Biochemist: The target is a bacterial cold shock domain-containing protein: MASTNGTVKRLVSDKGFGFVAAADGNEYFFHQSSCAVPFDQLREGDSVTFETGQGPKGPRAENVRKSGS

The starting antibody Fv, numbered sequentially along each chain, is: VH: QVQLQESGPGLVKPSETLSLTCTVSGGSSNVIVIIWGWIRQPPGKGLEWIGSIFNEGILLYNPSLKSRVTISVDTSKNQFSLKMNSMTAADTAVYYCARDDYTPSKLSPKGDLDYDQYWGQGTLVTVSS VL: QSALTQPPSVSGAPGQRVAISCTGSSANIGAGNYFHWYQQLPRTAPKLLIYGNTNRASGVPDRFSGSQSGTSASLVITGLQPEDEADYFCQSYLSSSQTFVFGTGTKVTVL

Predicted starting complex, target first:
């Protein structure tokens, strides 16, 4: 799968989920279980890379990781 | 506006399977994340989380119960279900369903989410021979 | 296994301040975790009071406040009223195990 670049848009850290935004105009849901980096190290505004997928509610991000490392 | 109601048998024999349903009425189409949960409380005791389902398909279970618990959602019926195998007297409790709703905030349309939580009234399940 | 420990009971007179601690019993419960607080009146379902350490749920009076420091969280009730007599539970999402854990519960008695 090709990687997509994006930005952490929203974090609901007390429930372990969030959204990343990409240039395609979509927001991608992700859960902590889909992070390749410890979830508690993510902050809103962080640059990330991820692989796109589809979930029951819509677009989903997999293998979420920080960019530029 | 969201209302939750548990239904199922109040009495279960030891070693049998408990089956409960939580029926949901009301709610808003602008909810972007829903988390369903089952929680139980033995009489006179504390609360124990059983498991949760995110509308996005993530399932989380209490590790101490995971081997005998299955939770599921039927969106066509607005129903959230619990099955728990191999019931014992220690499983006698009030069983609650709960739901977390996250919606985009009108006061901060670019980032924030509003959060509401709803609970059913609970249903007592007694395990007795 | 991870647990959240609360004092079994606290008491206060009307108008007084009470505080309820919630403490993790393992290294997996601490500064990276977020705590929620629930009130349970007799014979009723729990009601969310505080989420994410400090945020009051809709309709919850200002006299309820939450905080977190290190491995512990605290619920504070100021201006204690008779209707505050209830059981109070903390809860946390444990990112290390991706699980939710309730505290042992605290009975608040209004003298």
């Amino acid at each position: 799968m090709a990687s997509t670049n994006g930005t952490v848009k929203r974090l609901v850290s007390d429930k372990g989920f969030g959204f990343v935004a990409a240039a395609d105009g979509n927001e991608y849901f992700f859960h902590q279980s889909s992070c390749a980096v410890p979830f508690d190290q993510l902050r809103e505004g962080d640059s990330v890379t991820f692989e796109t997928g589809q979930g029951p509610k819509g677009p989903r991000a997999e293998n979420v990781r920080k960019s530029g490392s | 506006q969201v209302q939750l109601q548990e239904s199922g048998p109040g009495l279960v024999k030891p070693s049998e399977t408990l089956s409960l349903t939580c029926t949901v009425s009301g709610g808003s189409s602008n909810v972007i994340v829903i988390i369903w949960g089952w929680i139980r409380q033995p009489p006179g005791k504390g609360l124990e989380w059983i498991g949760s389902i995110f509308n996005e398909g993530i399932l989380l279970y209490n590790p101490s119960l995971k081997s005998r618990v299955t939770i599921s959602v039927d969106t066509s019926k607005n129903q959230f279900s619990l099955k728990m195998n191999s019931m014992t007297a220690a499983d006698t409790a009030v069983y609650y369903c709960a739901r977390d709703d996250y919606t985009p905030s009108k006061l901060s349309p670019k980032g924030d989410l509003d959060y509401d939580q709803y609970w059913g009234q609970g249903t007592l399940v007694t395990v007795s021979s | 296994q991870s647990a959240l420990t609360q004092p079994p009971s606290v008491s206060g007179a009307p108008g007084q301040r009470v505080a309820i601690s919630c403490t993790g019993s393992s290294a997996n419960i601490g500064a990276g975790n977020y705590f929620h607080w629930y009130q349970q009146l007799p014979r009723t379902a729990p009601k969310l009071l505080i989420y994410g350490n400090t945020n009051r749920a809709s309709g919850v009076p200002d006299r309820f406040s939450g905080s977190q420091s290190g491995t512990s969280a605290s619920l504070v009730i100021t201006g204690l009223q008779p209707e505050d007599e209830a059981d109070y539970f903390c809860q946390s999402y444990l990112s290390s195990s991706q699980t939710f854990v309730f505290g042992t519960g605290t009975k608040v008695t209004v003298l």

Structural biologist: All structures and binding outcomes here are computed predictions, with no measurements behind them.

Biochemist: Is binding worse or better with VH V33R/I58W/D112E?

Structural biologist: Far worse, by prediction. In the starting design, our reference, VH Val33 sits against target Phe17, Phe19 and Phe29, VH Ile58 meets target His31, and VH Asp112 grazes target Arg10. The variant cannot be placed reliably. A charged arginine probably suits that aromatic patch poorly, but the other replacements may share the blame.

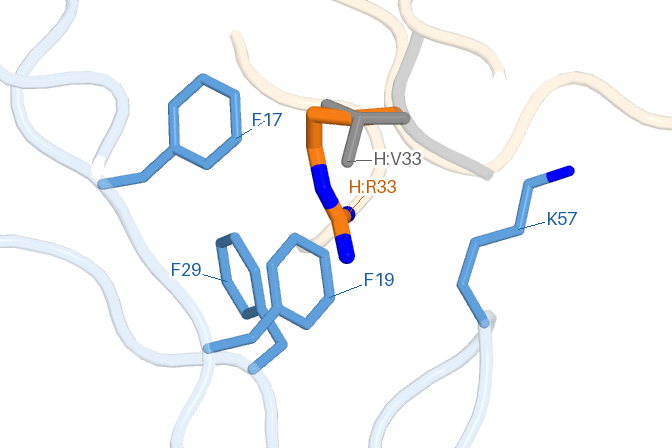
VH V33R beside target Phe17, Phe19, Phe29 and Lys57, with the old side chain gray, the new one orange and target residues blue. Dashes in these pictures mark polar contacts in a single prediction; a bond that most other predictions lack is treated as absent in the text.

Biochemist: In which direction does VH Y102R push binding?

Structural biologist: Sharply downward in the prediction. VH Tyr102 rests on target Val12 and Phe17, and with arginine no dependable binding arrangement emerges. Likely causes are the loss of a ring from a nonpolar surface and a new positive charge near target Lys15.

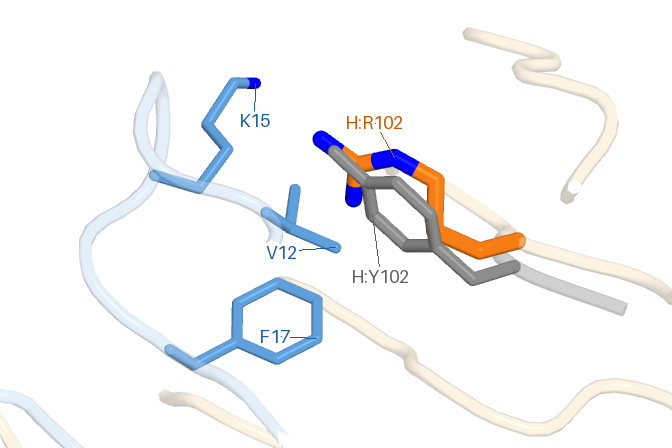
VH Y102R laid onto the reference pose, with target Val12, Lys15 and Phe17.

Biochemist: Describe the predicted binding consequence of VH V33Y.

Structural biologist: Decline. Tyrosine touches target Phe17, Phe19 and Phe29 just as valine does, and VH Glu56 even adds contacts with target His31 and Arg60, including a hydrogen bond to the His31 backbone. The contacts don't explain the decline, though the site may prefer a compact side chain.

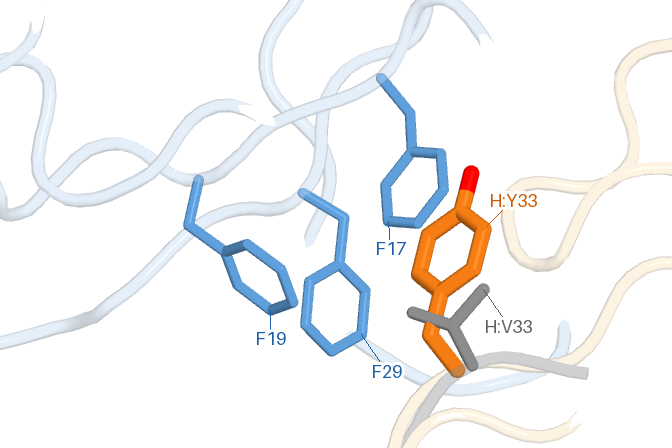
VH V33Y with target Phe17, Phe19 and Phe29.

Biochemist: Is VH D100L affinity-enhancing, affinity-reducing or affinity-neutral?

Structural biologist: Affinity-reducing, as modelled. VH Asp100 forms a salt bridge with target Lys15. Leucine still touches that lysine but cannot balance its charge, which probably accounts for the loss. A new salt bridge between VH Lys110 and target Glu44 apparently does not compensate.

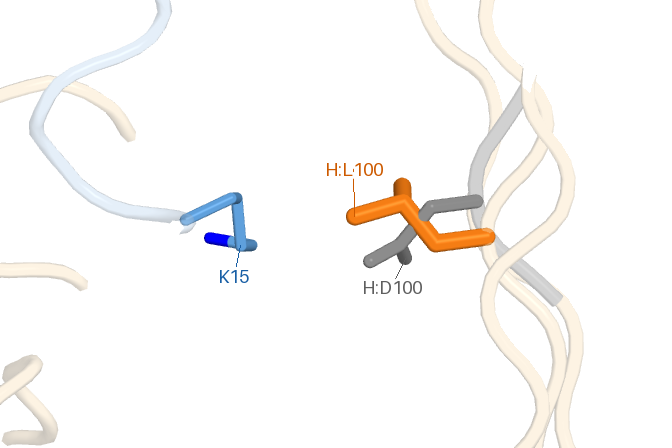
VH D100L next to target Lys15.

Biochemist: Would you call VH D100V/Y102F/K110Q a stronger or weaker binder?

Structural biologist: Much weaker, computationally. The reference has VH Asp100 paired with target Lys15, VH Tyr102 on target Val12 and Phe17, and VH Lys110 brushing target Lys9. The variant's placement is too uncertain to assign contacts. Losing the salt bridge is again a plausible cause, although it isn't isolated here.

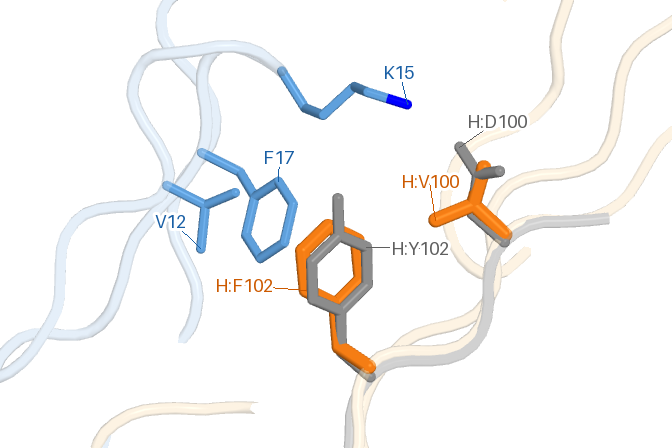
VH D100V/Y102F overlaid on the reference pose, with target Val12, Lys15 and Phe17.

Biochemist: I need a binder at least as good as the reference. Does VH G111N/L113Y with VL S95L clear that bar?

Structural biologist: Yes, it is predicted to roughly match the reference, which stays unchanged. VH Asn111, like glycine, only skims target Arg10. VH Tyr113 keeps leucine's contact with that arginine and also reaches target Phe19. VL Leu95 retains the backbone hydrogen bond to target Gln32 and now leans on that residue and target Asp40. The extra contacts bring no clear net benefit.

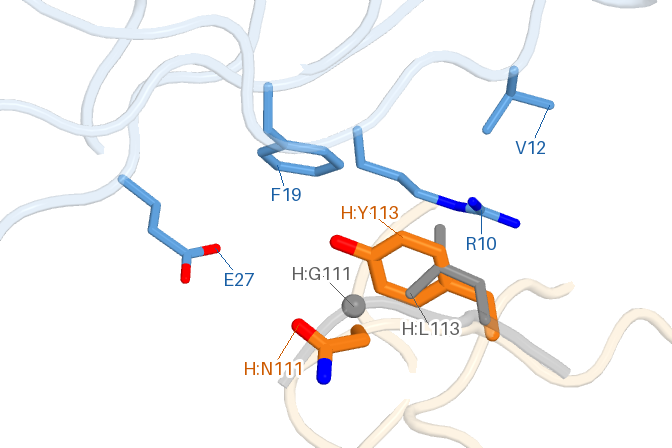
VH G111N/L113Y with target Arg10, Val12, Phe19 and Glu27.

Biochemist: Is binding worse or better with VH Y102F/D112E plus VL Y93N?

Structural biologist: Neither; predicted binding is about the same, so the reference stands. VH Phe102 keeps the ring on target Val12 and Phe17 and adds Lys15, while VH Glu112 stays marginal to target Arg10. VL Tyr93 lies along target Asp14, Lys15 and Gly16 and hydrogen-bonds to Gln32, whereas asparagine makes no lasting contact. Either those interactions are dispensable or gains elsewhere offset them.

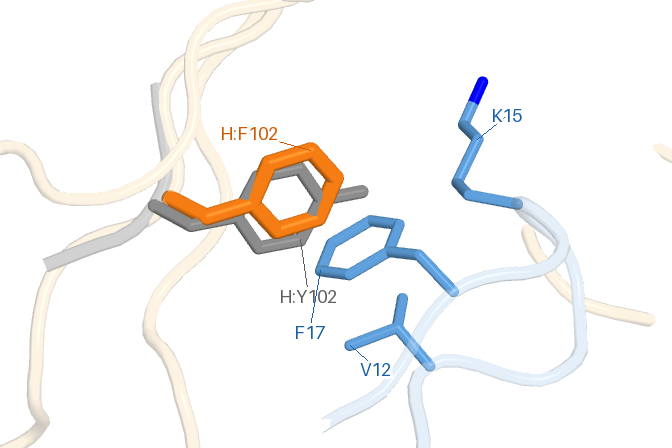
VH Y102F with target Val12, Lys15 and Phe17.

Biochemist: Which way does VL Q98K move binding?

Structural biologist: Steeply downward, the prediction says. VL Gln98 lies against target Gln32, and the lysine variant finds no trustworthy fit. A positive charge may be unwelcome there, but the contacts don't explain so large a drop.

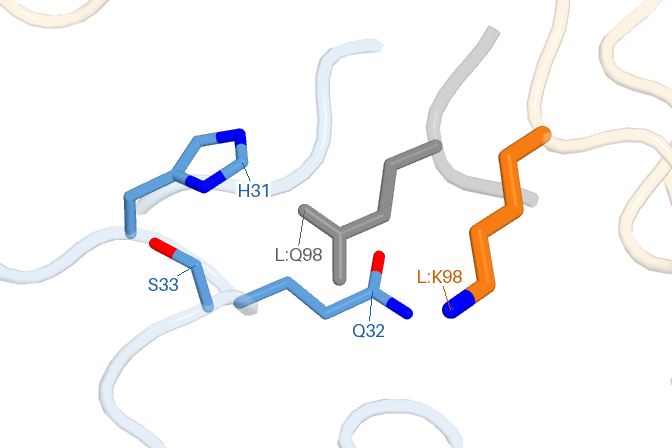
VL Q98K superimposed on the reference pose, with target His31, Gln32 and Ser33.

Biochemist: Give me a verdict on the expected effect of VH Y102N/L113F with VL Y34R.

Structural biologist: Decline. VH Asn102 keeps target Phe17 and hydrogen-bonds to Lys15, but loses Val12. VH Phe113 extends from target Arg10 to Val12 and Phe19. VL Tyr34 covers target Ser13 and Asp14, while arginine retains only Asp14. Losing the ring at VH 102 may matter, as with Y102R, but the effects cannot be separated.

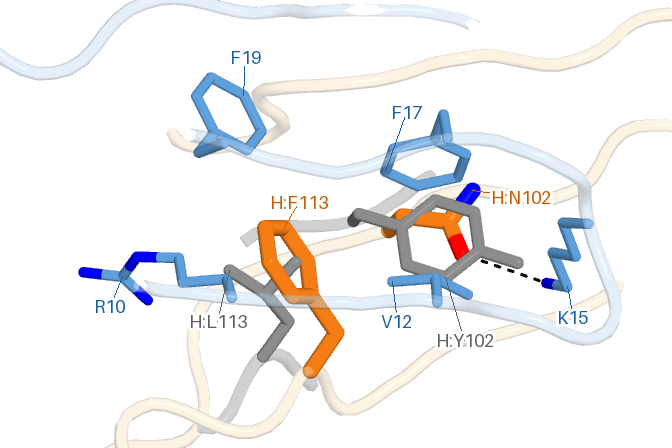
VH Y102N/L113F with target Arg10, Val12, Lys15, Phe17 and Phe19.

Biochemist: How would you categorise VH D112N with VL Y34P/Y93W: enhancing, reducing or neutral?

Structural biologist: Predicted to be affinity-reducing. VH Asn112 remains at the fringe of target Arg10. VL Pro34 keeps target Asp14 but loses Ser13. VL Trp93 keeps target Asp14 and Gly16 but gives up Lys15 and the hydrogen bond to Gln32. Since the variant containing VL Y93N loses more there without declining, I suspect the proline or tryptophan's bulk.

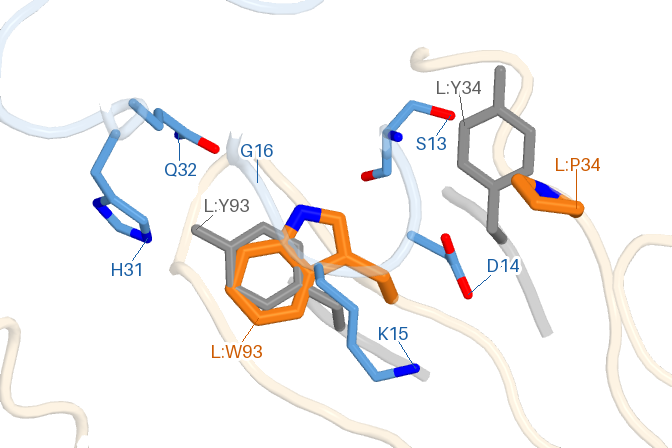
VL Y34P/Y93W with target Ser13, Asp14, Lys15, Gly16 and Gln32.

Biochemist: Would VH I32L make a stronger or weaker binder?

Structural biologist: Stronger, as computed, and it becomes the reference. Both isoleucine and leucine contact target Phe19, and VH Phe54 now also meets target Phe29. Moving the side chain's branch point may let the loops settle better on the aromatic patch. That added contact also appears in the neutral variant containing VH L113Y, so it is not a sufficient explanation.

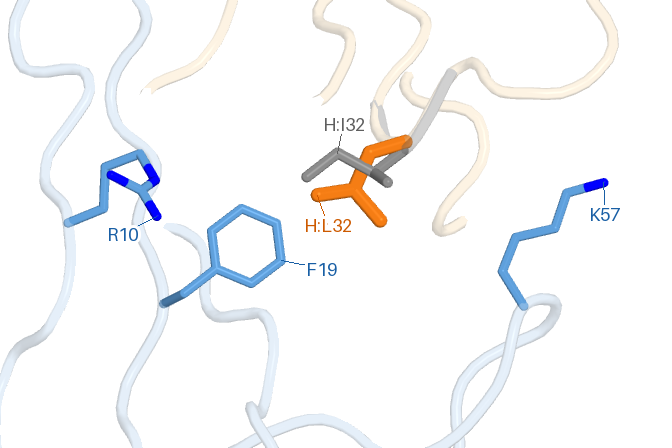
VH I32L with target Arg10, Phe19 and Lys57.

Biochemist: Is VH P104E/G111S with VL I29V at least as good as this new reference?

Structural biologist: Yes, it is predicted to surpass it, and all three replacements carry forward. VH Pro104 has no stable target contact, whereas glutamate forms a salt bridge with target Arg10. The reference's backbone hydrogen bond from VH Gly111 to that arginine is lost, with serine only brushing target Lys9 and Arg10. Neither residue at VL 29 engages the target steadily. The new charge pair is the likeliest contributor, though no variant tests it alone.

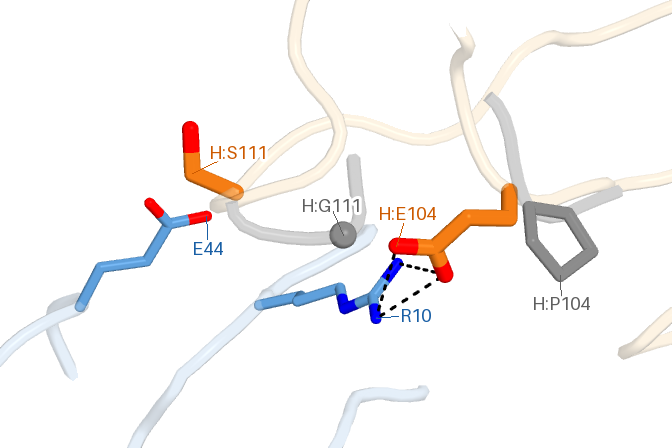
VH P104E/G111S with target Arg10 and Glu44, the old binder laid onto the new pose.

Biochemist: Does binding get worse or better with VH F54D plus VL S95A/Q98R?

Structural biologist: Worse, according to the model. VH Phe54 nestles against target Phe17 and His31, while aspartate offers just a hydrogen bond to His31. VL Ala95 loses the backbone hydrogen bond to target Gln32 and scarcely reaches Asp40. VL Arg98 hydrogen-bonds to target Gln32, which glutamine simply rests against. The binder also shifts, with VH Val33 leaving target Phe19 and VH Ile35 leaving target Phe17. Putting a charge at the aromatic patch could be responsible, as could either VL replacement.

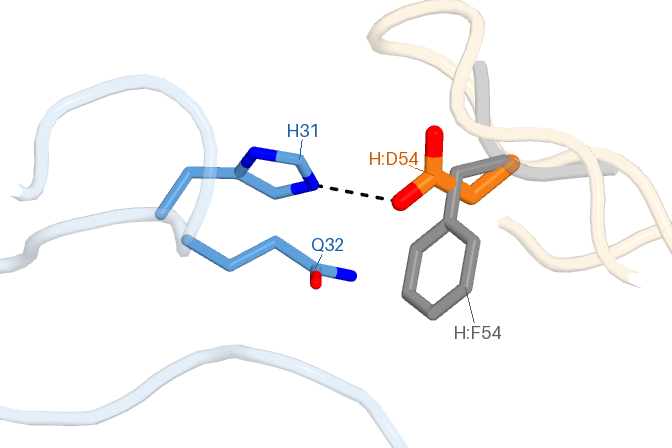
VH F54D with target His31 and Gln32, the old binder overlaid on the new pose.

Biochemist: In which direction does VL S95Y push binding?

Structural biologist: Upward in the prediction, making this the reference. Tyrosine preserves serine's backbone hydrogen bond to target Gln32, adds a hydrogen bond to the backbone of target Ser13, and lies against target Phe39 and Asp40. Elsewhere, VH Ile58 gains target Phe29 and VL Gln98 gains target Ser33, while VL His36 loses a hydrogen bond to target Asp14. A ring tipped with a hydroxyl seems to supply reach and polarity that the earlier leucine and alanine lack.

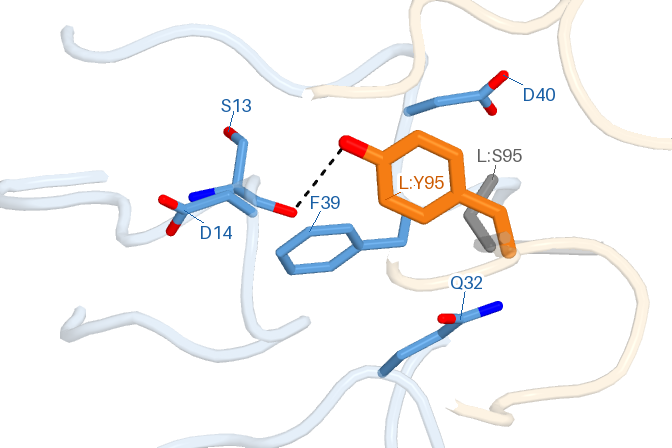
VL S95Y with target Ser13, Asp14, Gln32, Phe39 and Asp40.

Biochemist: What is predicted for VH W36Y with VL H36Q/Q98M?

Structural biologist: Improvement, and these replacements are kept. Neither tryptophan nor tyrosine at VH 36 makes a persistent target contact. VL Gln36 touches target Asp14 as histidine does, and VL Met98 touches target Gln32 and Ser33 as glutamine does. With the partners unchanged, the contacts neither explain the gain nor single out a replacement.

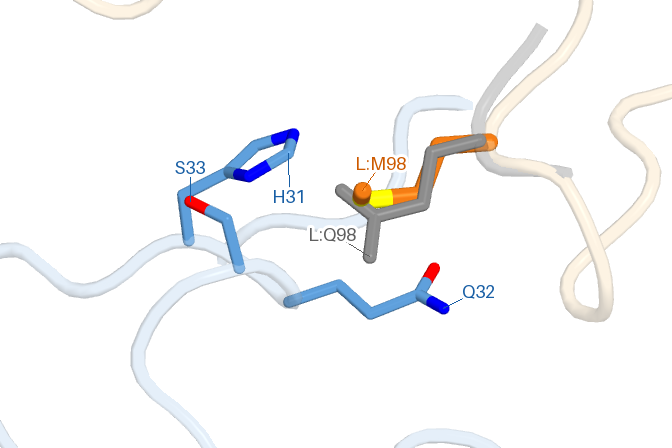
VL Q98M with target His31, Gln32 and Ser33.

Biochemist: Which design comes out best overall?

Structural biologist: That last one, predicted to bind far better than the start, with a confidently modelled interface. It carries VH I32L/W36Y/P104E/G111S and VL I29V/H36Q/S95Y/Q98M.

Its sequence is: VH: QVQLQESGPGLVKPSETLSLTCTVSGGSSNVLVIIYGWIRQPPGKGLEWIGSIFNEGILLYNPSLKSRVTISVDTSKNQFSLKMNSMTAADTAVYYCARDDYTESKLSPKSDLDYDQYWGQGTLVTVSS VL: QSALTQPPSVSGAPGQRVAISCTGSSANVGAGNYFQWYQQLPRTAPKLLIYGNTNRASGVPDRFSGSQSGTSASLVITGLQPEDEADYFCQSYLYSSMTFVFGTGTKVTVL

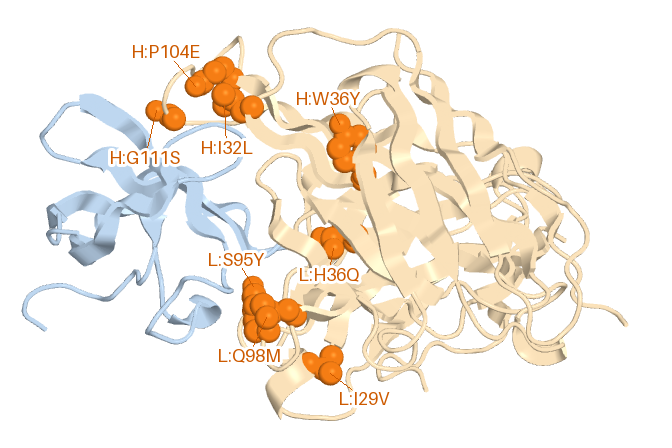
The whole final complex, with the target pale blue, the binder pale orange and side chains that differ from the start as orange spheres.

Biochemist: So what does this target want from a binder?

Structural biologist: The predictions favor nonpolar cover for target Phe17, Phe19, Phe29 and His31, from a compact valine at VH 33, rings at VH 54 and 102, and aliphatic side chains at VH 58 and 60. Leucine is preferred to isoleucine at VH 32, although in the final complex its contact is a backbone hydrogen bond to target Lys57.

Around that patch, they favor acidic partners for the target's basic residues: VH Asp100 for Lys15 and, less certainly, VH Glu104 for Arg10. VL Tyr34 and Tyr93 line the target loop around Asp14, while VL Tyr95 spans target Ser13, Gln32, Phe39 and Asp40. An uncharged side chain at VL 98 appears to suit target Gln32 and Ser33.

They argue against tyrosine at VH 33, removing the acid at VH 100, arginine at VH 102 and lysine at VL 98. Charges at VH 33 or 54 and the loss of VL Tyr34 also look unfavorable, though that evidence comes only from combined replacements.